User: What is the target, and where is its site?

Advisor: It is a Streptomyces PadR family transcriptional regulator, possibly a single domain. The site spans several helices and a loop, with hydrophobic surface bordered by acidic residues. No binder here has been made or tested, so all structures and binding effects are predictions.

User: The target sequence is: MAAEGLRGRKEYALTGGGLAELRHWLTATEPQRTVRSDILLRVFFLGVLTPARGRAYLAGLAEMSEREHDELRRLTESIDWGDDSLSVHGRIALEYGLRFNAMRREWAEWAADQIE

The starting minibinder, our first reference, is: SKELKELYEELKNKLPGFEEFAESIKATKGKLEIAYIAAKYIREYVDSQQDVVKVIAFILLLRS

The two are predicted to dock like this:
């Protein structure tokens, strides 16, 4: 069976209609402005746990954030960066990931210190 | 590379249709076409920001 209808097959043929749809999506729609944070909701309710367990939860989040940051750093160091559009926009996306995980680690460490 | 292989296995195990997506990217020479394929895949099948970043990293490693 040809993979027609599978999510990858029609993507091989960049059509005028496909490109037009992508451009329309980028310019005529907005990124989702608000998303509920599962992490912040959980943090709000950490008080139902002992202080030690609350701190451990946040320490675990900091550790996970550090691991994700270090993985992205290694990936960034392994990429052969060019100056083409793919490299430029790809670097911007990876930098977002690096900064997000660094912030989350720093916040989680600070937050753990606030519990008792 | 080791990083590419490890990232491939992680994403294949996590994301629907990743193996087919990866073959599509590998077979595509034009950078605009690569961006188009990536946008379609990510928009439909990738739900977390961290996985978006990792898919992008995979594309860049694959094309290195």
């Amino acid at each position: 069976m040809a993979a027609e209808g599978l999510r990858g097959r029609k993507e091989y043929a960049l059509t005028g209609g496909g490109l037009a749809e992508l451009r329309h999506w980028l310019t005529a729609t907005e990124p989702q402005r608000t998303v509920r944070s599962d992490i912040l909701l959980r943090v709000f309710f950490l008080g139902v746990l002992t202080p030690a367990r609350g701190r451990a939860y946040l320490a675990g989040l900091a550790e996970m954030s550090e691991r994700e940051h270090d993985e992205l750093r290694r990936l960034t160091e392994s990429i052969d960066w060019g100056d083409d559009s793919l490299s430029v926009h790809g670097r911007i996306a990876l930098e977002y990931g690096l900064r997000f995980n660094a912030m989350r680690r720093e916040w989680a460490e600070w937050a753990a210190d606030q519990i008792e | 590379s080791k990083e590419l292989k490890e990232l491939y296995e992680e994403l294949k195990n996590k994301l629907p249709g990743f193996e087919e997506f990866a073959e599509s990217i590998k077979a595509t020479k034009g950078k605009l076409e690569i961006a188009y394929i990536a946008a379609k895949y990510i928009r439909e099948y990738v739900d977390s920001q961290q996985d978006v970043v990792k898919v992008i990293a995979f594309i860049l490693l694959l094309r290195s």

Binder K31 forms a salt bridge with target D84, while V53, A57 and L61 cover a target patch including L72, L75, I79 and L94. Does K31->H + V53->Q + A57->D + L61->Y make association less stable?

Advisor: Yes, predicted association becomes far less stable, with no reliable pose. Burying polar groups against the target's leucines is a plausible cause, but no substitution is isolated.

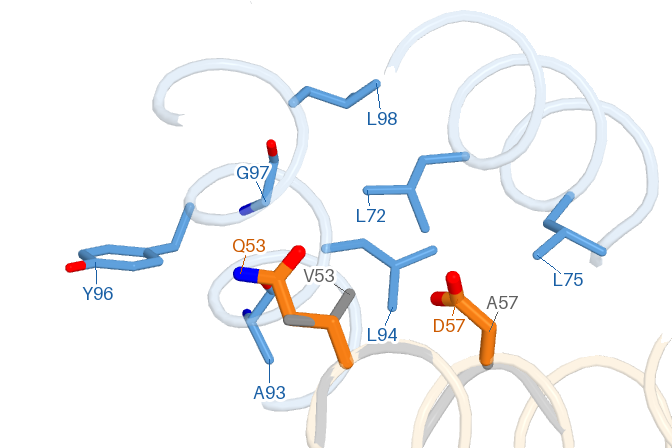
V53->Q and A57->D overlaid on the earlier pose, with old side chains gray, new ones orange and target residues, including L72, L75 and L94, blue. Here and below, any dashes link polar atoms that lie close in one sampled model; a bond that most other predictions lack is treated as absent in the text.

User: Binder E20 rests against target L6. Evaluate the effect of E20->V on affinity.

Advisor: No discernible effect is predicted. Valine finds no steady partner and binder S24 loses target Y12, suggesting that both contacts are dispensable. The reference stays.

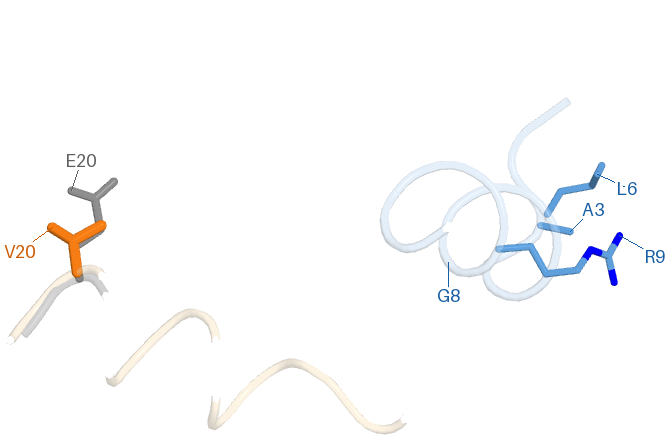
E20->V near target L6 and R9.

User: Binder L7 touches target L75, E33 and Y36 share target L14, Y36 also meets target G18, and E44 has no steady partner. With L7->F + E33->I + Y36->F + E44->Q, is binding predicted to drop?

Advisor: Yes, it is predicted to drop. The mutant's placement is uncertain, so its contacts cannot tell us why.

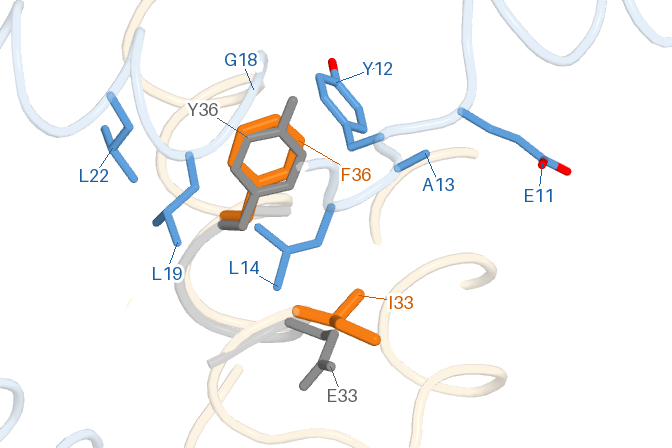
Y36->F and E33->I near target L14, G18 and L22.

User: Does K31->E alone, giving up the salt bridge to target D84, destabilize association?

Advisor: No, predicted association becomes more stable, and this mutant becomes the reference. Despite the like charge, E31 lies against target D84 and L86 and hydrogen-bonds to the S85 backbone. Binder Q50 also gains contacts with target E68, L72 and N101. Together these gains probably outweigh the repulsion.

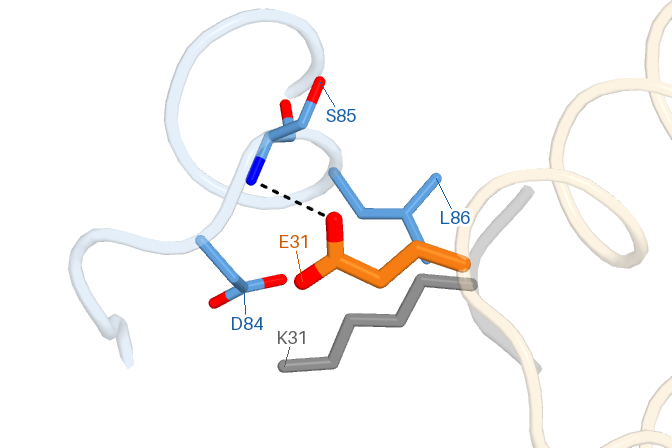
K31->E beside target D84, S85 and L86.

User: Binder L60, on helix 4, nestles among target I79, W81, L86 and G90. How does L60->V affect affinity?

Advisor: Predicted affinity decreases. Valine no longer reaches target G90, and binder E31 and I34 lose target L86, though binder I59 picks it up. The shorter side chain probably underfills the pocket.

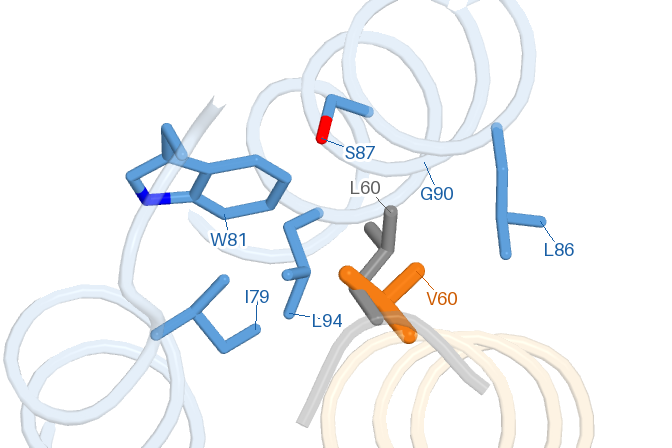
L60->V among target I79, W81, L86 and G90.

User: Binder L61 leans on target S78 and I79. Assume L61->F is introduced. Is binding predicted to drop?

Advisor: Yes, it is predicted to drop sharply, and no dependable pose emerges. A rigid aromatic ring may be too bulky here.

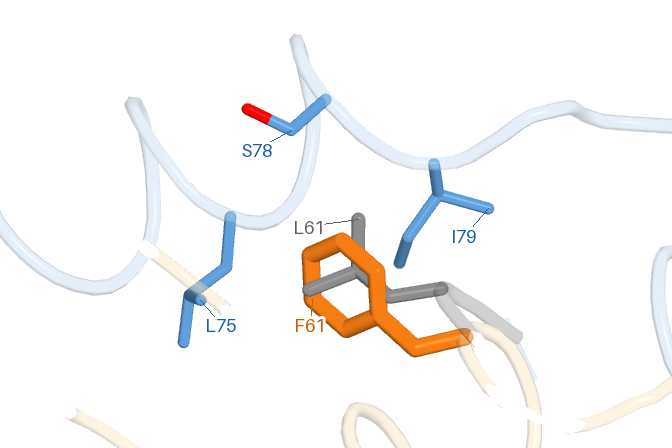
L61->F beside target L75, S78 and I79.

User: Binder S24, on helix 2, grazes target Y12. Does S24->M make association less stable?

Advisor: No, computed stability is about the same. Methionine only brushes target E11, apparently burying too little to matter, and S24 stays.

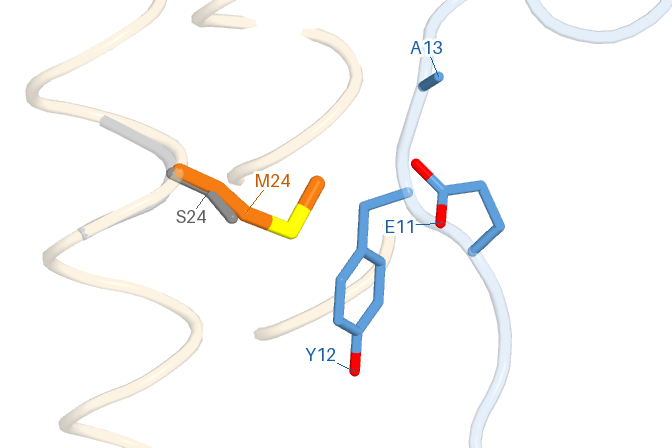
S24->M near target E11, Y12 and A13.

User: Binder A27 has no lasting target contact. Evaluate A27->L.

Advisor: Predicted affinity decreases. Leucine has no lasting partner either, so the contacts leave this loss unexplained.

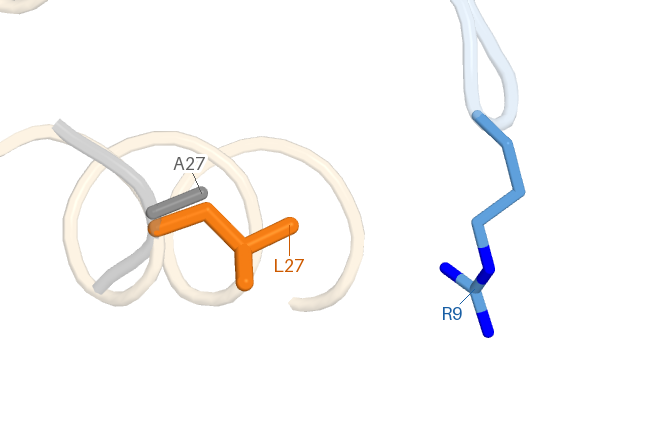
A27->L near target R9.

User: Binder K40 hydrogen-bonds to the backbone of target E11. Is binding expected to fall with K40->H?

Advisor: No, it is predicted to stay level. Histidine merely skims target E21, which suggests that the lost bond contributes little. The reference keeps K40.

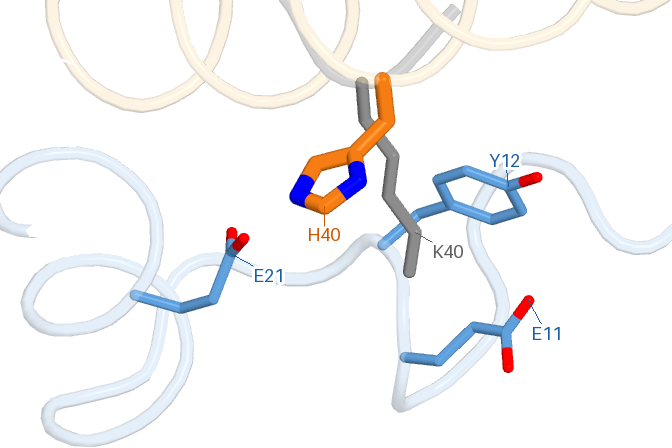
K40->H near target E11, Y12 and E21.

User: Binder E31 engages target D84, L86 and the S85 backbone. Does E31->M loosen the association?

Advisor: Yes, modelled association becomes less stable. Methionine keeps only target D84, and binder Q50 loses target E68 and L72, although binder K40 gains target Y12. Methionine cannot replace the carboxylate's hydrogen bond, which may matter more than relieving charge repulsion.

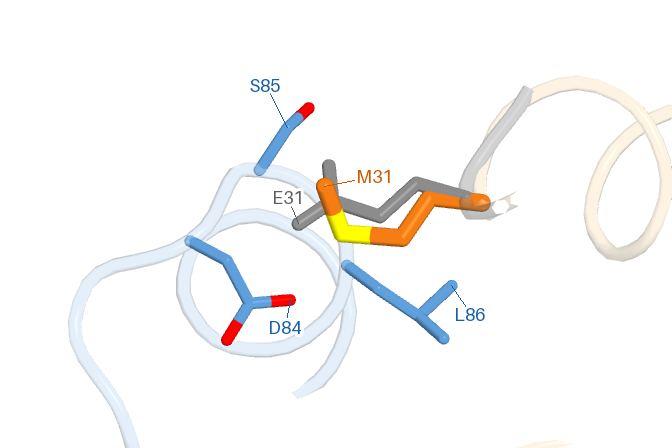
E31->M beside target D84, S85 and L86.

User: Binder R43, on helix 3, pairs with target E21 and lies against W25. What does R43->K do to affinity?

Advisor: Predicted affinity decreases. Lysine retains target W25 but loses the salt bridge, and binder Q50 slips off target E68 and L72. Arginine's reach and broad charged group seem to matter beyond charge alone.

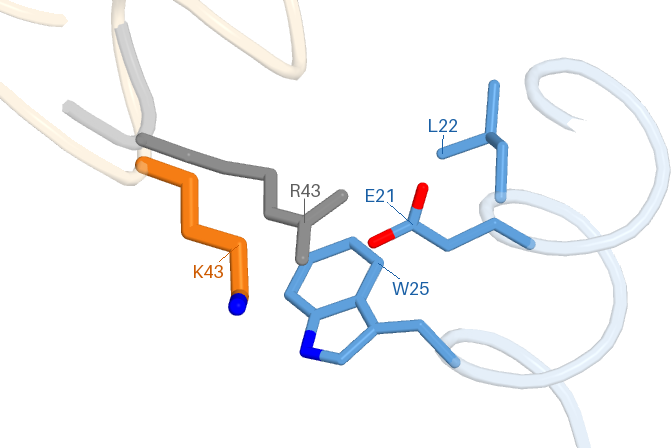
R43->K beside target E21, L22 and W25.

User: Binder A57 sits against target L75 and L94. Assuming A57->L, is binding predicted to drop?

Advisor: Yes, a large drop is predicted. Leucine touches the same pair, but binder Q50 loses target E68 and L72, and binder I56 loses target A93. Despite a hydrogen bond gained between binder Q49 and target Y96, the extra bulk probably wedges helix 4 out of its close fit.

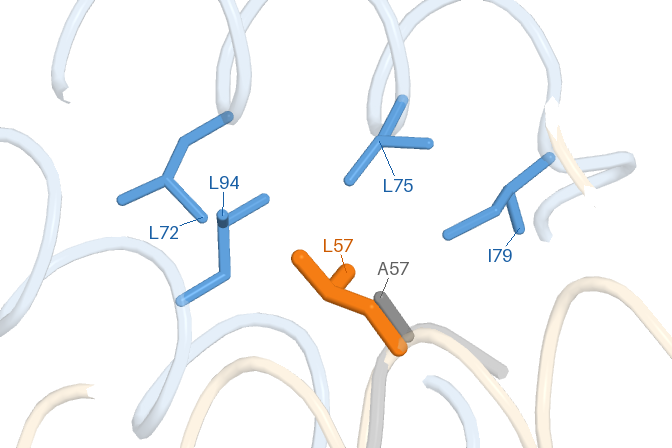
A57->L facing target L75 and L94.

User: Binder V53 contacts target L72, A93 and L94. Does V53->L make association less stable?

Advisor: No, predicted association becomes more stable, and L53 joins E31 in the reference. Leucine keeps the same partners, while binder I56 loses target A93. The longer side chain may fill this hydrophobic space more completely.

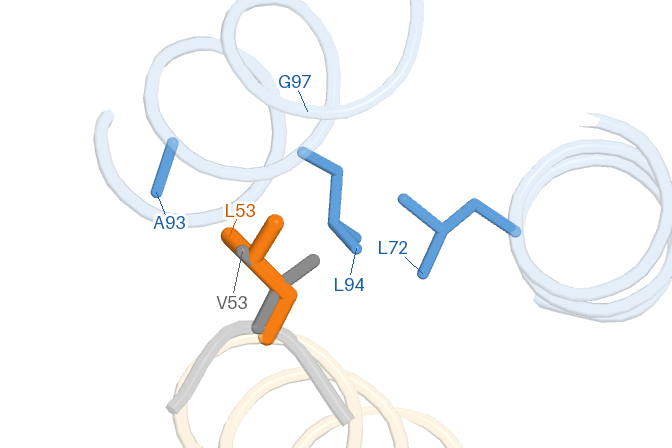
V53->L among target L72, A93, L94 and G97.

User: Binder L7 touches target L75, whereas binder K29, G30 and I59 lack steady partners. Evaluate L7->V + K29->T + G30->D + I59->V.

Advisor: Predicted affinity increases, and all four substitutions enter the reference. V7 still touches target L75 and the others remain unengaged, so contacts do not explain the gain. T29 and D30 might settle the loop before helix 3, but no single substitution can take the credit.

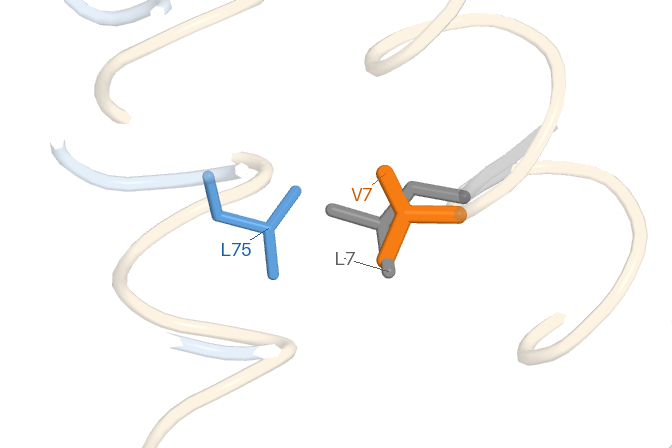
L7->V beside target L75.

User: Binder K2 has no steady partner, L32 grazes target L19, R43 holds target E21 and W25, and Q50 touches target L72 while hydrogen-bonding to E71, N101 and the E68 backbone. Is binding predicted to drop with K2->E + L32->D + R43->F + Q50->N?

Advisor: Yes, it is predicted to drop. Binder E2 stays free, D32 meets target L19 and forms a salt bridge with R23, and binder E6 pairs with target R74. However, F43 rests on target L14 and W25 without a salt bridge, and N50 only touches target E68. The polar bonds lost at 43 and 50 plausibly outweigh the gains.

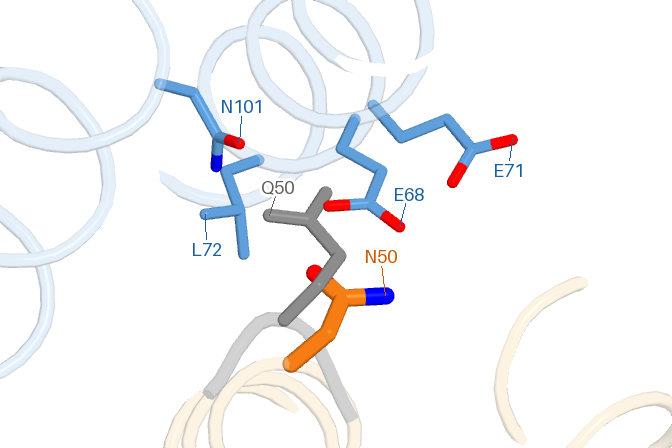
Q50->N near target E68, E71, L72 and N101.

User: Binder E33 lightly touches target T15. Does E33->T destabilize the complex?

Advisor: No, predicted stability is about the same. Threonine settles against target L14, apparently adding little, and E33 stays.

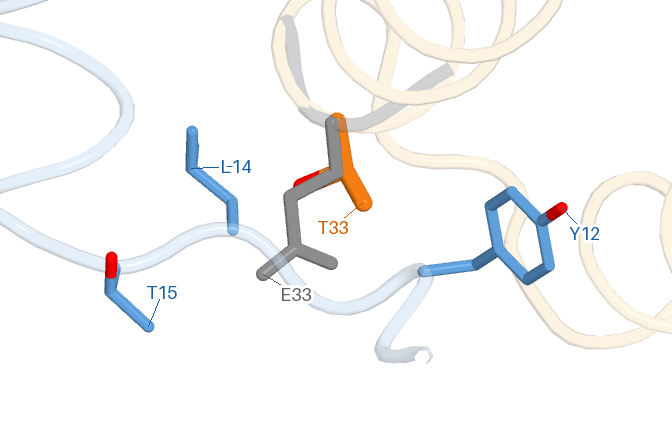
E33->T near target Y12, L14 and T15.

User: Binder V7 meets target L75, T29 is unengaged, E31 holds target D84, S85 and L86, and L32 skims target L19. Evaluate V7->L + T29->K + E31->A + L32->K.

Advisor: Computed affinity decreases. Contacts at 7, 29 and 32 are unchanged, while A31 keeps only target L86. Losing the backbone hydrogen bond would fit the E31->M result, though the other substitutions may contribute.

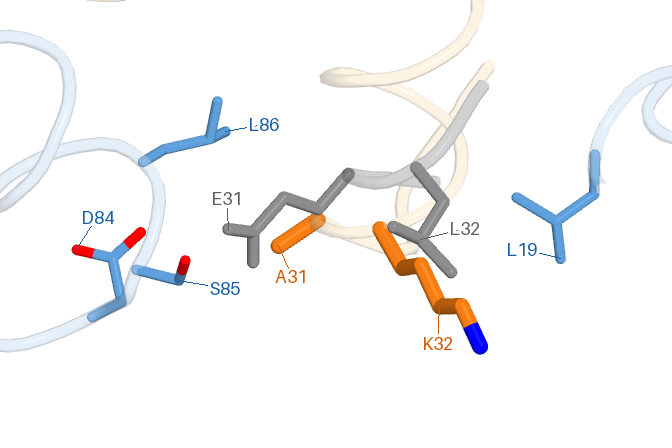
E31->A and L32->K near target L19, D84, S85 and L86.

User: Assume L32->D alone replaces that leucine grazing target L19. Is binding predicted to drop?

Advisor: No, it is predicted to stay level, so L32 remains. Aspartate contacts target L19 and forms a salt bridge with R23, perhaps just repaying the cost of shedding water. This points to the other substitutions in the earlier mutant containing D32 as the likelier source of its loss.

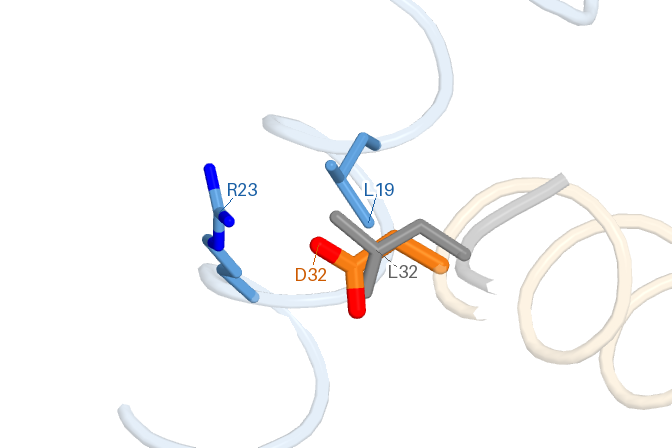
L32->D beside target L19 and R23.

User: Which design is best overall?

Advisor: The reference carrying L7->V + K29->T + G30->D + K31->E + V53->L + I59->V is predicted to bind far better than the start, with a confidently modelled interface. Its sequence is: SKELKEVYEELKNKLPGFEEFAESIKATTDELEIAYIAAKYIREYVDSQQDVLKVIAFVLLLRS

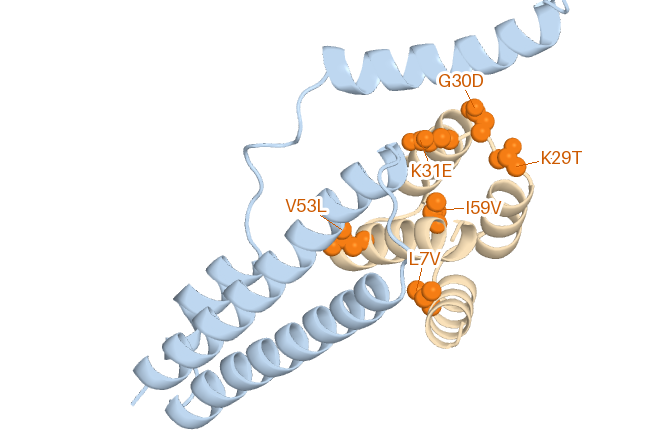
The final complex, with the target pale blue, the binder pale orange and side chains that differ from the start as orange spheres.

User: What does this target want from a binder?

Advisor: The predictions favor a precisely sized hydrophobic face on binder helix 4: leucine at 53 against target L72, A93 and L94, small alanine at 57 against target L75 and L94, and leucines at 60 and 61 around target I79.

Around that core, they favor polar side chains with enough reach: binder E31 to the target's S85 backbone, R43 to target E21 and W25, and probably Q50 to target E68, E71 and N101. Binder V7, T29, D30 and V59 are favored only as a group, while the single substitutions at 20, 24, 32, 33 and 40 make little difference.

They argue against extra bulk at 57, 61 or 27, a shorter side chain at 60, giving up the polar bonds at 31 or 43, and, less certainly, polar groups within the hydrophobic face.